# Side-chain swaps in a minibinder against a DUF6314 protein

The target is a DUF6314 domain-containing protein from Actinomycetes.

Target sequence: MCSVPDAVAYLVGRWSIDRTVIDELSGARGSFIGTAEFRRVGDELLEEESGEFEWGGVTNPASRSHRLVPRADGTADVLFADGRPFHDLDLRTGRWSTRHPCAADFYDGEFTVVSPDEWHLRWRVSGPAKTQLLTSVYRRIPPAGRPPIPAP

Starting binder sequence: MVELPVNPENLDLDEQVELLEEVGLLDRLDEYASAMPLPDGDPANFEFAVIDPDGREYQQVVAYYLDDGEVEVLSVTYYDPDGREAFRQER

A model of the two together, with the target as the first chain:
């Protein structure tokens, strides 16, 4: 568990994504392998995820984006691309739980910061016709060609 | 690769959606939406490799969102093999 006093400063940059999707009603599984880029745009971050989504033995490219609006206390609001609110984000203790209601469904998110270069996200979707679990591991992609810092 | 029964270039968005339904791609989007839960109104893109009756290949990008759990198509954009936008239809 790793404390993050400024969520936006932690997230900025590029991350690999390894995501598993489980449909708990049918037992079916899928995956998403890709990247997220969090870029500074004005006072916000623009998150763009893109990668390959596999389900039912078929793989297709998929992408989406979100906006992160920082607050003065080091937390952030996460918005959909059109500016509607999605959820809040507070990583200051290294762990955060949040909920987004969507029609008859609930999206319960759990964030865990593992290190300066790794964080996990779990979404549990529950509703009358769906029960799904999305488990994502984000690992920082360092800039190309940067030499390692020598030990003293 | 999905074979299209017609040239999609002159189809409007409603006709593009009918085309997606005819070739089974709307069912595939619905499957993805069920398996990759998106909150209502969160736009996403899915891509399909398609070929028209004249043998022209495209990467078809379908932008969509969920409205009360149902797929709503925002746009369909076709990119040629060089990655350039050939044409697009949107609401």
């Amino acid at each position: 568990m790793c404390s993050v006093p400024d969520a936006v400063a932690y997230l900025v940059g590029r991350w690999s994504i390894d995501r598993t999707v489980i449909d708990e009603l049918s037992g079916a599984r899928g995956s998403f392998i890709g990247t997220a880029e969090f870029r500074r745009v004005g006072d916000e971050l623009l998150e763009e995820e893109s990668g390959e989504f596999e389900w039912g033995g078929v793989t297709n490219p998929a992408s989406r984006s979100h906006r992160l609006v920082p607050r003065a206390d080091g937390t952030a609001d996460v918005l959909f691309a059109d500016g509607r609110p999605f959820h809040d984000l507070d990583l200051r203790t290294g762990r955060w739980s949040t909920r987004h209601p969507c029609a008859a469904d609930f999206y319960d998110g759990e964030f865990t910061v593992v290190s300066p270069d790794e964080w996990h996200l779990r979404w549990r979707v529950s509703g009358p016709a769906k029960t799904q679990l999305l488990t994502s591991v984000y690992r920082r992609i360092p800039p190309a060609g940067r030499p390692p810092i020598p030990a003293p | 690769m999905v074979e299209l029964p017609v040239n999609p270039e002159n189809l409007d968005l409603d006709e593009q959606v009918e085309l997606l339904e005819e070739v089974g791609l709307l069912d595939r989007l619905d499957e993805y939406a069920s398996a990759m839960p998106l909150p209502d109104g969160d736009p996403a893109n899915f891509e399909f490799a398609v070929i028209d009756p004249d043998g022209r290949e495209y990467q078809q990008v379908v932008a969509y969102y969920l409205d009360d759990g149902e797929v709503e198509v925002l746009s369909v954009t076709y990119y040629d093999p060089d990655g350039r936008e050939a044409f697009r239809q949107e609401r």

Nothing here is measured: all structures and effects on binding are computed predictions.

## D40→E

With D40→E in the binder's loop, the complex is predicted to be about as stable as before. Both residues contact target C102, although the variant loses a backbone hydrogen bond to target R84. The longer acid finds no new partner, and the starting design remains the current lead.

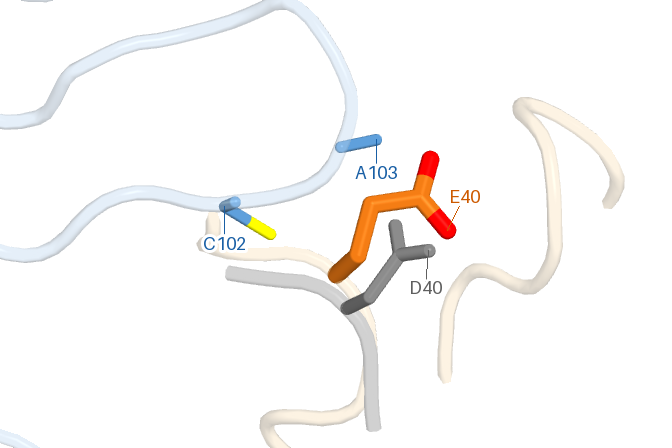
D40→E near target C102 and A103, with the old side chain gray, the new one orange and target residues blue. The close-ups each come from a single predicted structure, whose polar contacts are dashed; the text follows the consensus of the predictions, so the two can differ.

## M36→E

M36→E, in helix 2, likely makes the binder tighter than the current lead. Methionine rests against target F53, whereas glutamate forms a salt bridge with target R19 and contacts target L134. The new charge pair plausibly explains the gain, and the swap is kept.

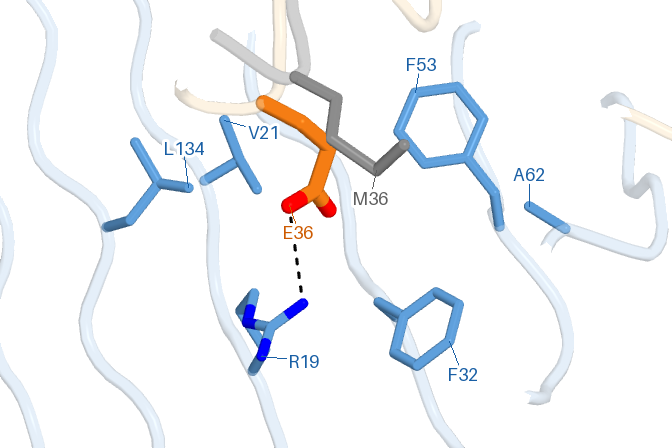
M36→E among target R19, V21, F32, F53, A62 and L134.

## Y32→F

On this prediction, Y32→F would weaken binding. The helix 2 tyrosine lies against target F53 and A62, but the variant cannot be placed reliably. Only a hydroxyl is removed, and these nonpolar contacts do not explain its value. Tyrosine stays.

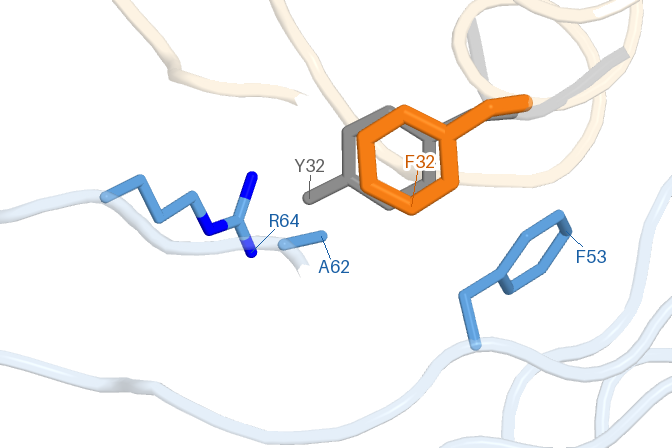
Y32→F beside target F53, A62 and R64.

## D42→F

Predicted affinity after D42→F stands far below that of the current lead. The loop aspartate contacts target F80, while the variant's position on the target is uncertain. A bulky ring may suit this site poorly because it also holds target R64 and H66, polar partners of the aspartate in the starting design. The swap is dropped.

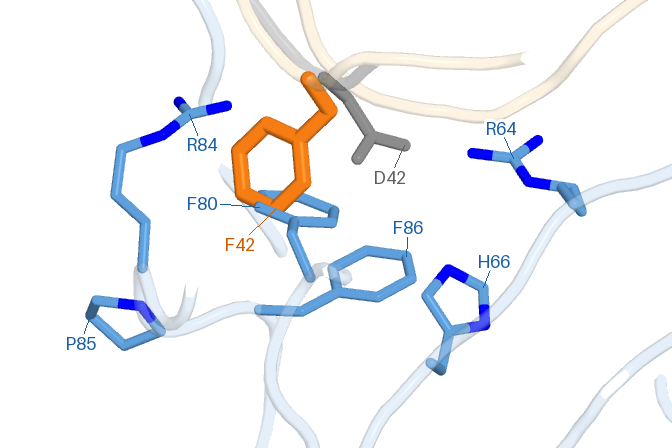
D42→F, with the variant laid onto the earlier design's pose, near target R64, H66, F80, R84 and F86.

## P39→S

With P39→S, modelled binding suffers. The loop proline nestles against target F80, F86 and H100, of which serine reaches only F80. A small polar side chain probably covers this aromatic patch less well than proline's nonpolar ring. Proline is retained.

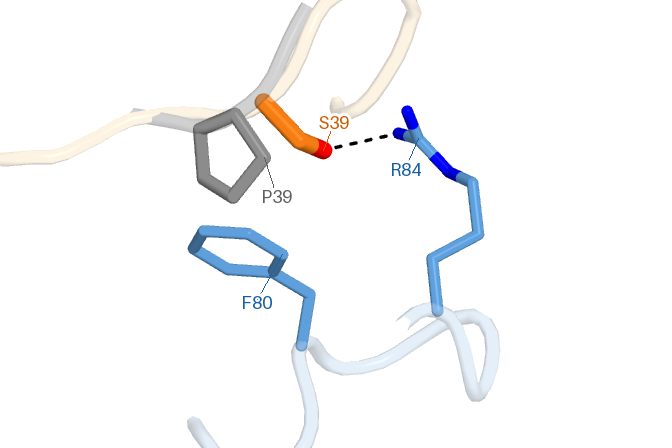
P39→S, with the old binder laid onto the new pose, near target F80 and R84.

## P37→G

If the binder acquires P37→G, the complex is expected to be far more stable. Proline sits against target Y107 and L134, whereas glycine hydrogen-bonds to Y107 through its backbone.

Contacts also shift along helix 2. Binder Y32 leaves target A62, meets target W55 and N60, and hydrogen-bonds to the latter. Binder R28 loses its packing against target V58, and binder E36 its salt bridge to target R19. Glycine's flexibility may let the loop and helix settle more favorably, although no single contact clearly accounts for the gain. This variant becomes the current lead.

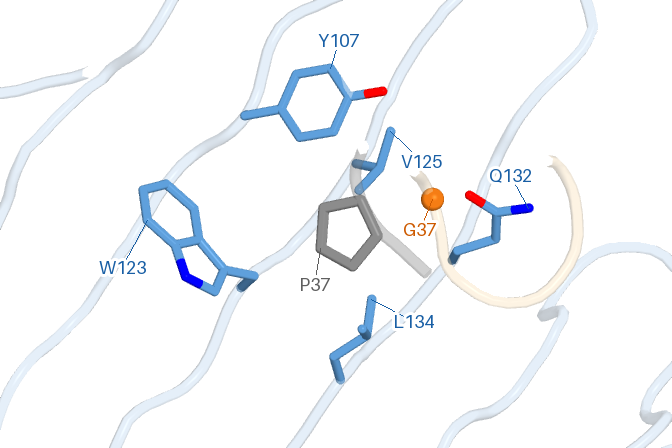
P37→G among target Y107, W123, V125, Q132 and L134.

## E31→S

E31→S is predicted to give a looser binder than the current lead. The helix 2 glutamate leans on target W55, which serine only grazes. Reach probably matters here, since glutamate's methylene groups can cover part of an indole ring. Glutamate stays.

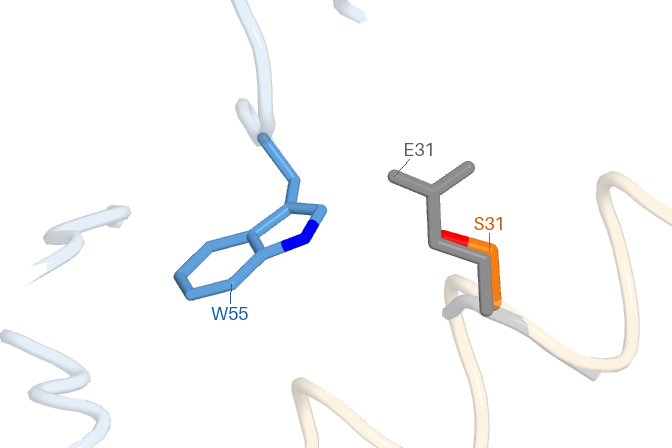
E31→S beside target W55.

## F48→L

As modelled, F48→L would make binding much weaker. This strand 1 phenylalanine only brushes target N60, and the variant yields no dependable bound arrangement. So slight a contact does not explain the loss; the ring may instead support the binder's own fold. The swap is discarded.

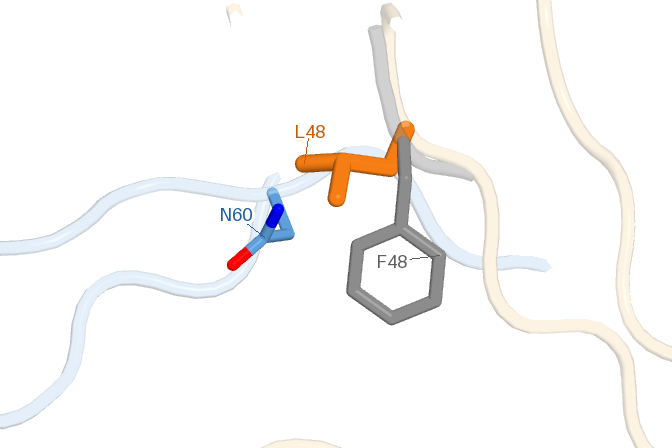
F48→L beside target N60.

## F46→L

Computed affinity after F46→L stands above that of the current lead. In strand 1, leucine keeps the contacts with target N60 and A62 but gives up target F53. Binder R28 now lies against F53 and hydrogen-bonds to the backbone of target W55 and V58. Meanwhile, binder E31 and Y32 lose their packing against W55, and Y32 its hydrogen bond to N60.

The smaller side chain may allow a rearrangement that favors the arginine. The swap is carried forward.

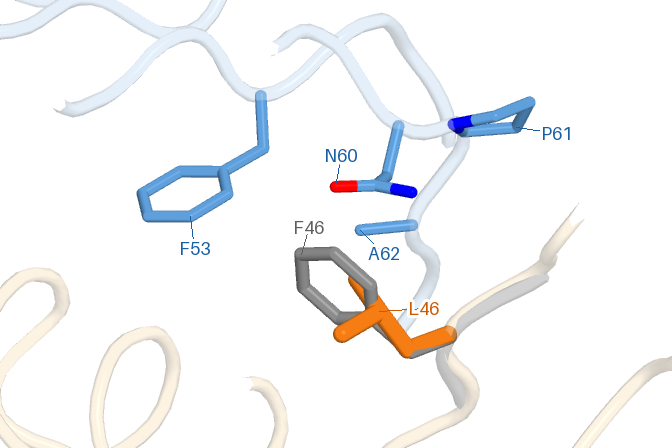
F46→L near target F53, N60, P61 and A62.

## A35→Q

Predicted binding suffers with A35→Q in helix 2. Both residues contact target F53 and W55, but the backbone hydrogen bond to target Q132 disappears, as does the contact of binder A44 with target R64. Contacts gained by binder E31 with target W55 and binder P39 with target H100 apparently do not compensate. The larger residue may displace the helix, and alanine is retained.

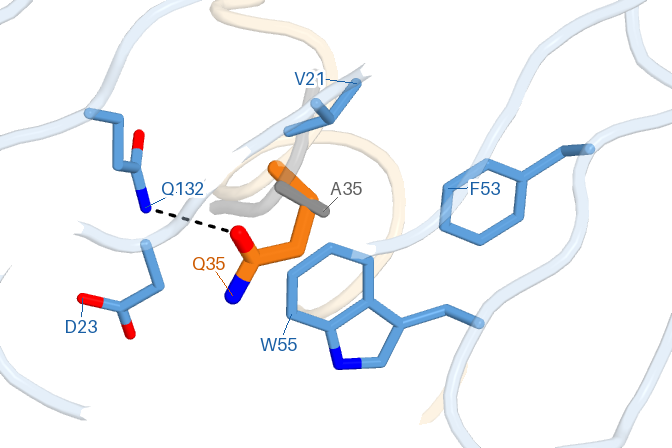
A35→Q among target V21, D23, F53, W55 and Q132.

## R28→V

Should the binder acquire R28→V, the complex is predicted to be far less stable. The helix 2 arginine lies along target F53 and V58, hydrogen-bonding to target N60 and to the backbone of target W55 and V58. Valine merely skims N60, and binder A44 and L46 lose contact with target R64 and N60, respectively. Valine probably lacks both the reach and the hydrogen-bond donors for this site. Arginine stays.

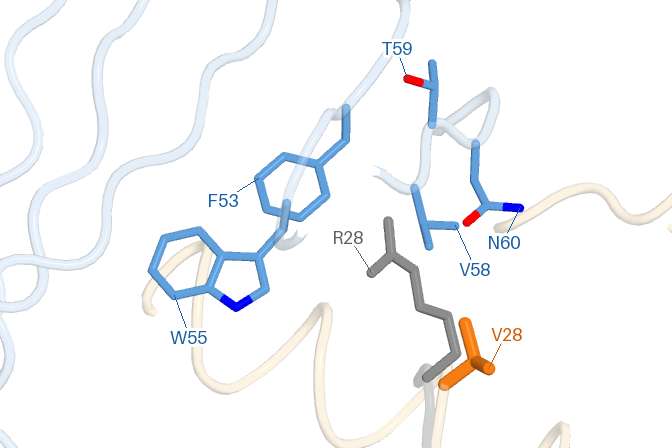
R28→V near target F53, W55, V58, T59 and N60.

## R28→H

R28→H likely makes the binder looser than the current lead. Histidine makes only glancing contact with target V58 and N60, the arginine's hydrogen bonds vanish, and binder A44 leaves target R64. The penalty is smaller than with valine, but a polar side chain seems insufficient without arginine's length and guanidinium group. The swap is dropped.

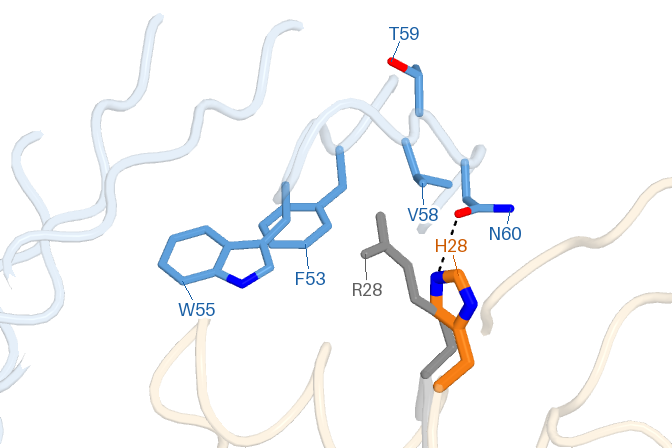
R28→H near target F53, W55, V58, T59 and N60.

## N45→S

On this prediction, N45→S would leave binding about the same. Strand 1 loses a side-chain hydrogen bond to target S63 but keeps its backbone pairing with that residue, suggesting that the backbone matters more here. Binder A44 and L46 also lose contact with target R64 and N60, respectively, at no evident cost. The current lead is unchanged.

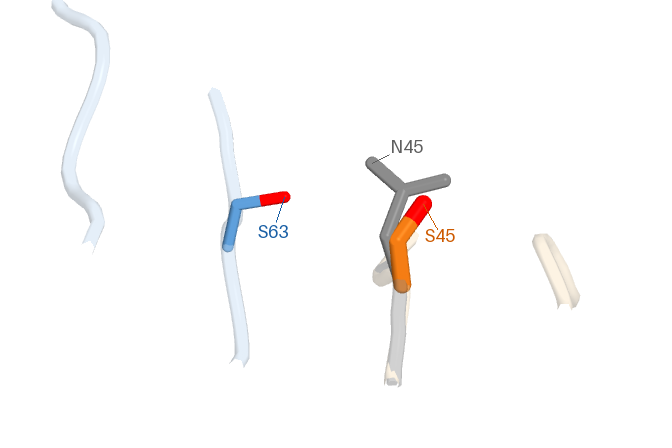
N45→S beside target S63.

## E36→F

Expected affinity after E36→F falls below that of the current lead. In that lead, glutamate touches target F53 and again forms its salt bridge with target R19. Phenylalanine contacts target F32 and F53 but cannot pair with the arginine, and binder A44 loses target R64. Since methionine also fares worse, this position appears to favor charge over added nonpolar surface. Glutamate is kept.

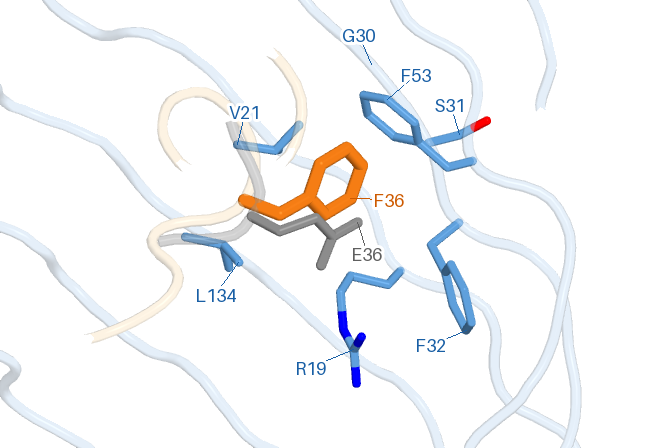
E36→F among target R19, V21, F32, F53 and L134.

## A35→M

With A35→M, computed binding suffers. Methionine keeps alanine's contacts with target F53 and W55 and adds target V21 and R29. Binder E31 also meets target W55, and binder S34 gains a hydrogen bond to target Q132. As with glutamine, however, position 35 loses its backbone hydrogen bond to Q132, and binder A44 leaves target R64. Both variants suggest that bulk, polar or not, disturbs the seating of helix 2. Alanine stays.

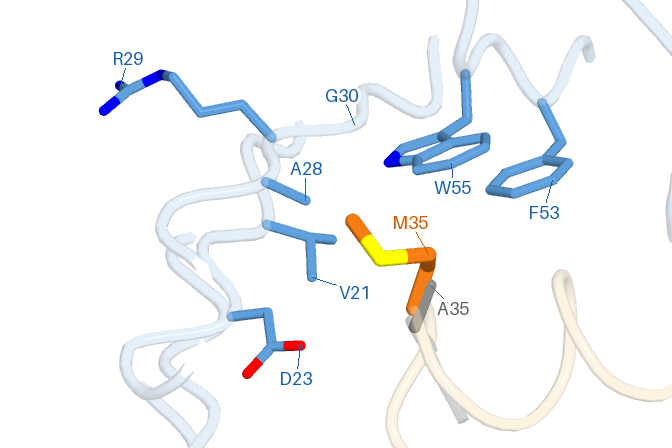
A35→M among target V21, D23, R29, F53 and W55.

## M36→E/P37→G/F46→L

The best design overall carries M36→E/P37→G/F46→L. It is predicted to bind far better than the starting design, and its interface is modelled with confidence.

Final binder sequence: MVELPVNPENLDLDEQVELLEEVGLLDRLDEYASAEGLPDGDPANLEFAVIDPDGREYQQVVAYYLDDGEVEVLSVTYYDPDGREAFRQER

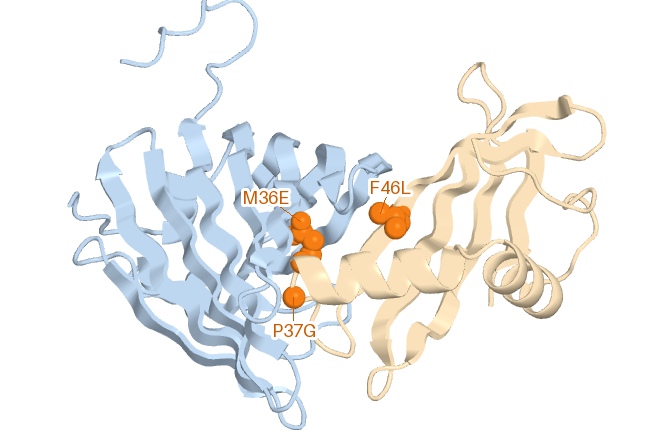
The whole final complex, with the target pale blue, the binder pale orange and the side chains that differ from the start as orange spheres.

## What the target favors

In binder helix 2, the predictions favor a long hydrogen-bond donor, R28, reaching the backbone of target W55 and V58. They also favor tyrosine at binder position 32 and a small alanine at 35 against target F53, an acid at 36 near target R19, and glutamate over serine at 31.

In the binder's loop, they favor flexible glycine at 37 but proline at 39, where the ring meets target F80 and F86. Small, polar D42 suits the site beside target H66, while position 40 accepts either acid.

Binder strand 1 pairs through the backbone of N45 and E47 with target S63 and P61, and tolerates serine at 45. Leucine is preferred at 46 and phenylalanine at 48, so the same swap can have opposite effects within one strand.

The largest predicted penalties come from valine at binder position 28, phenylalanine at 42 and leucine at 48. The predictions also discourage histidine at 28, phenylalanine at 32 or 36, serine at 39 and bulk at 35, even where it adds contacts.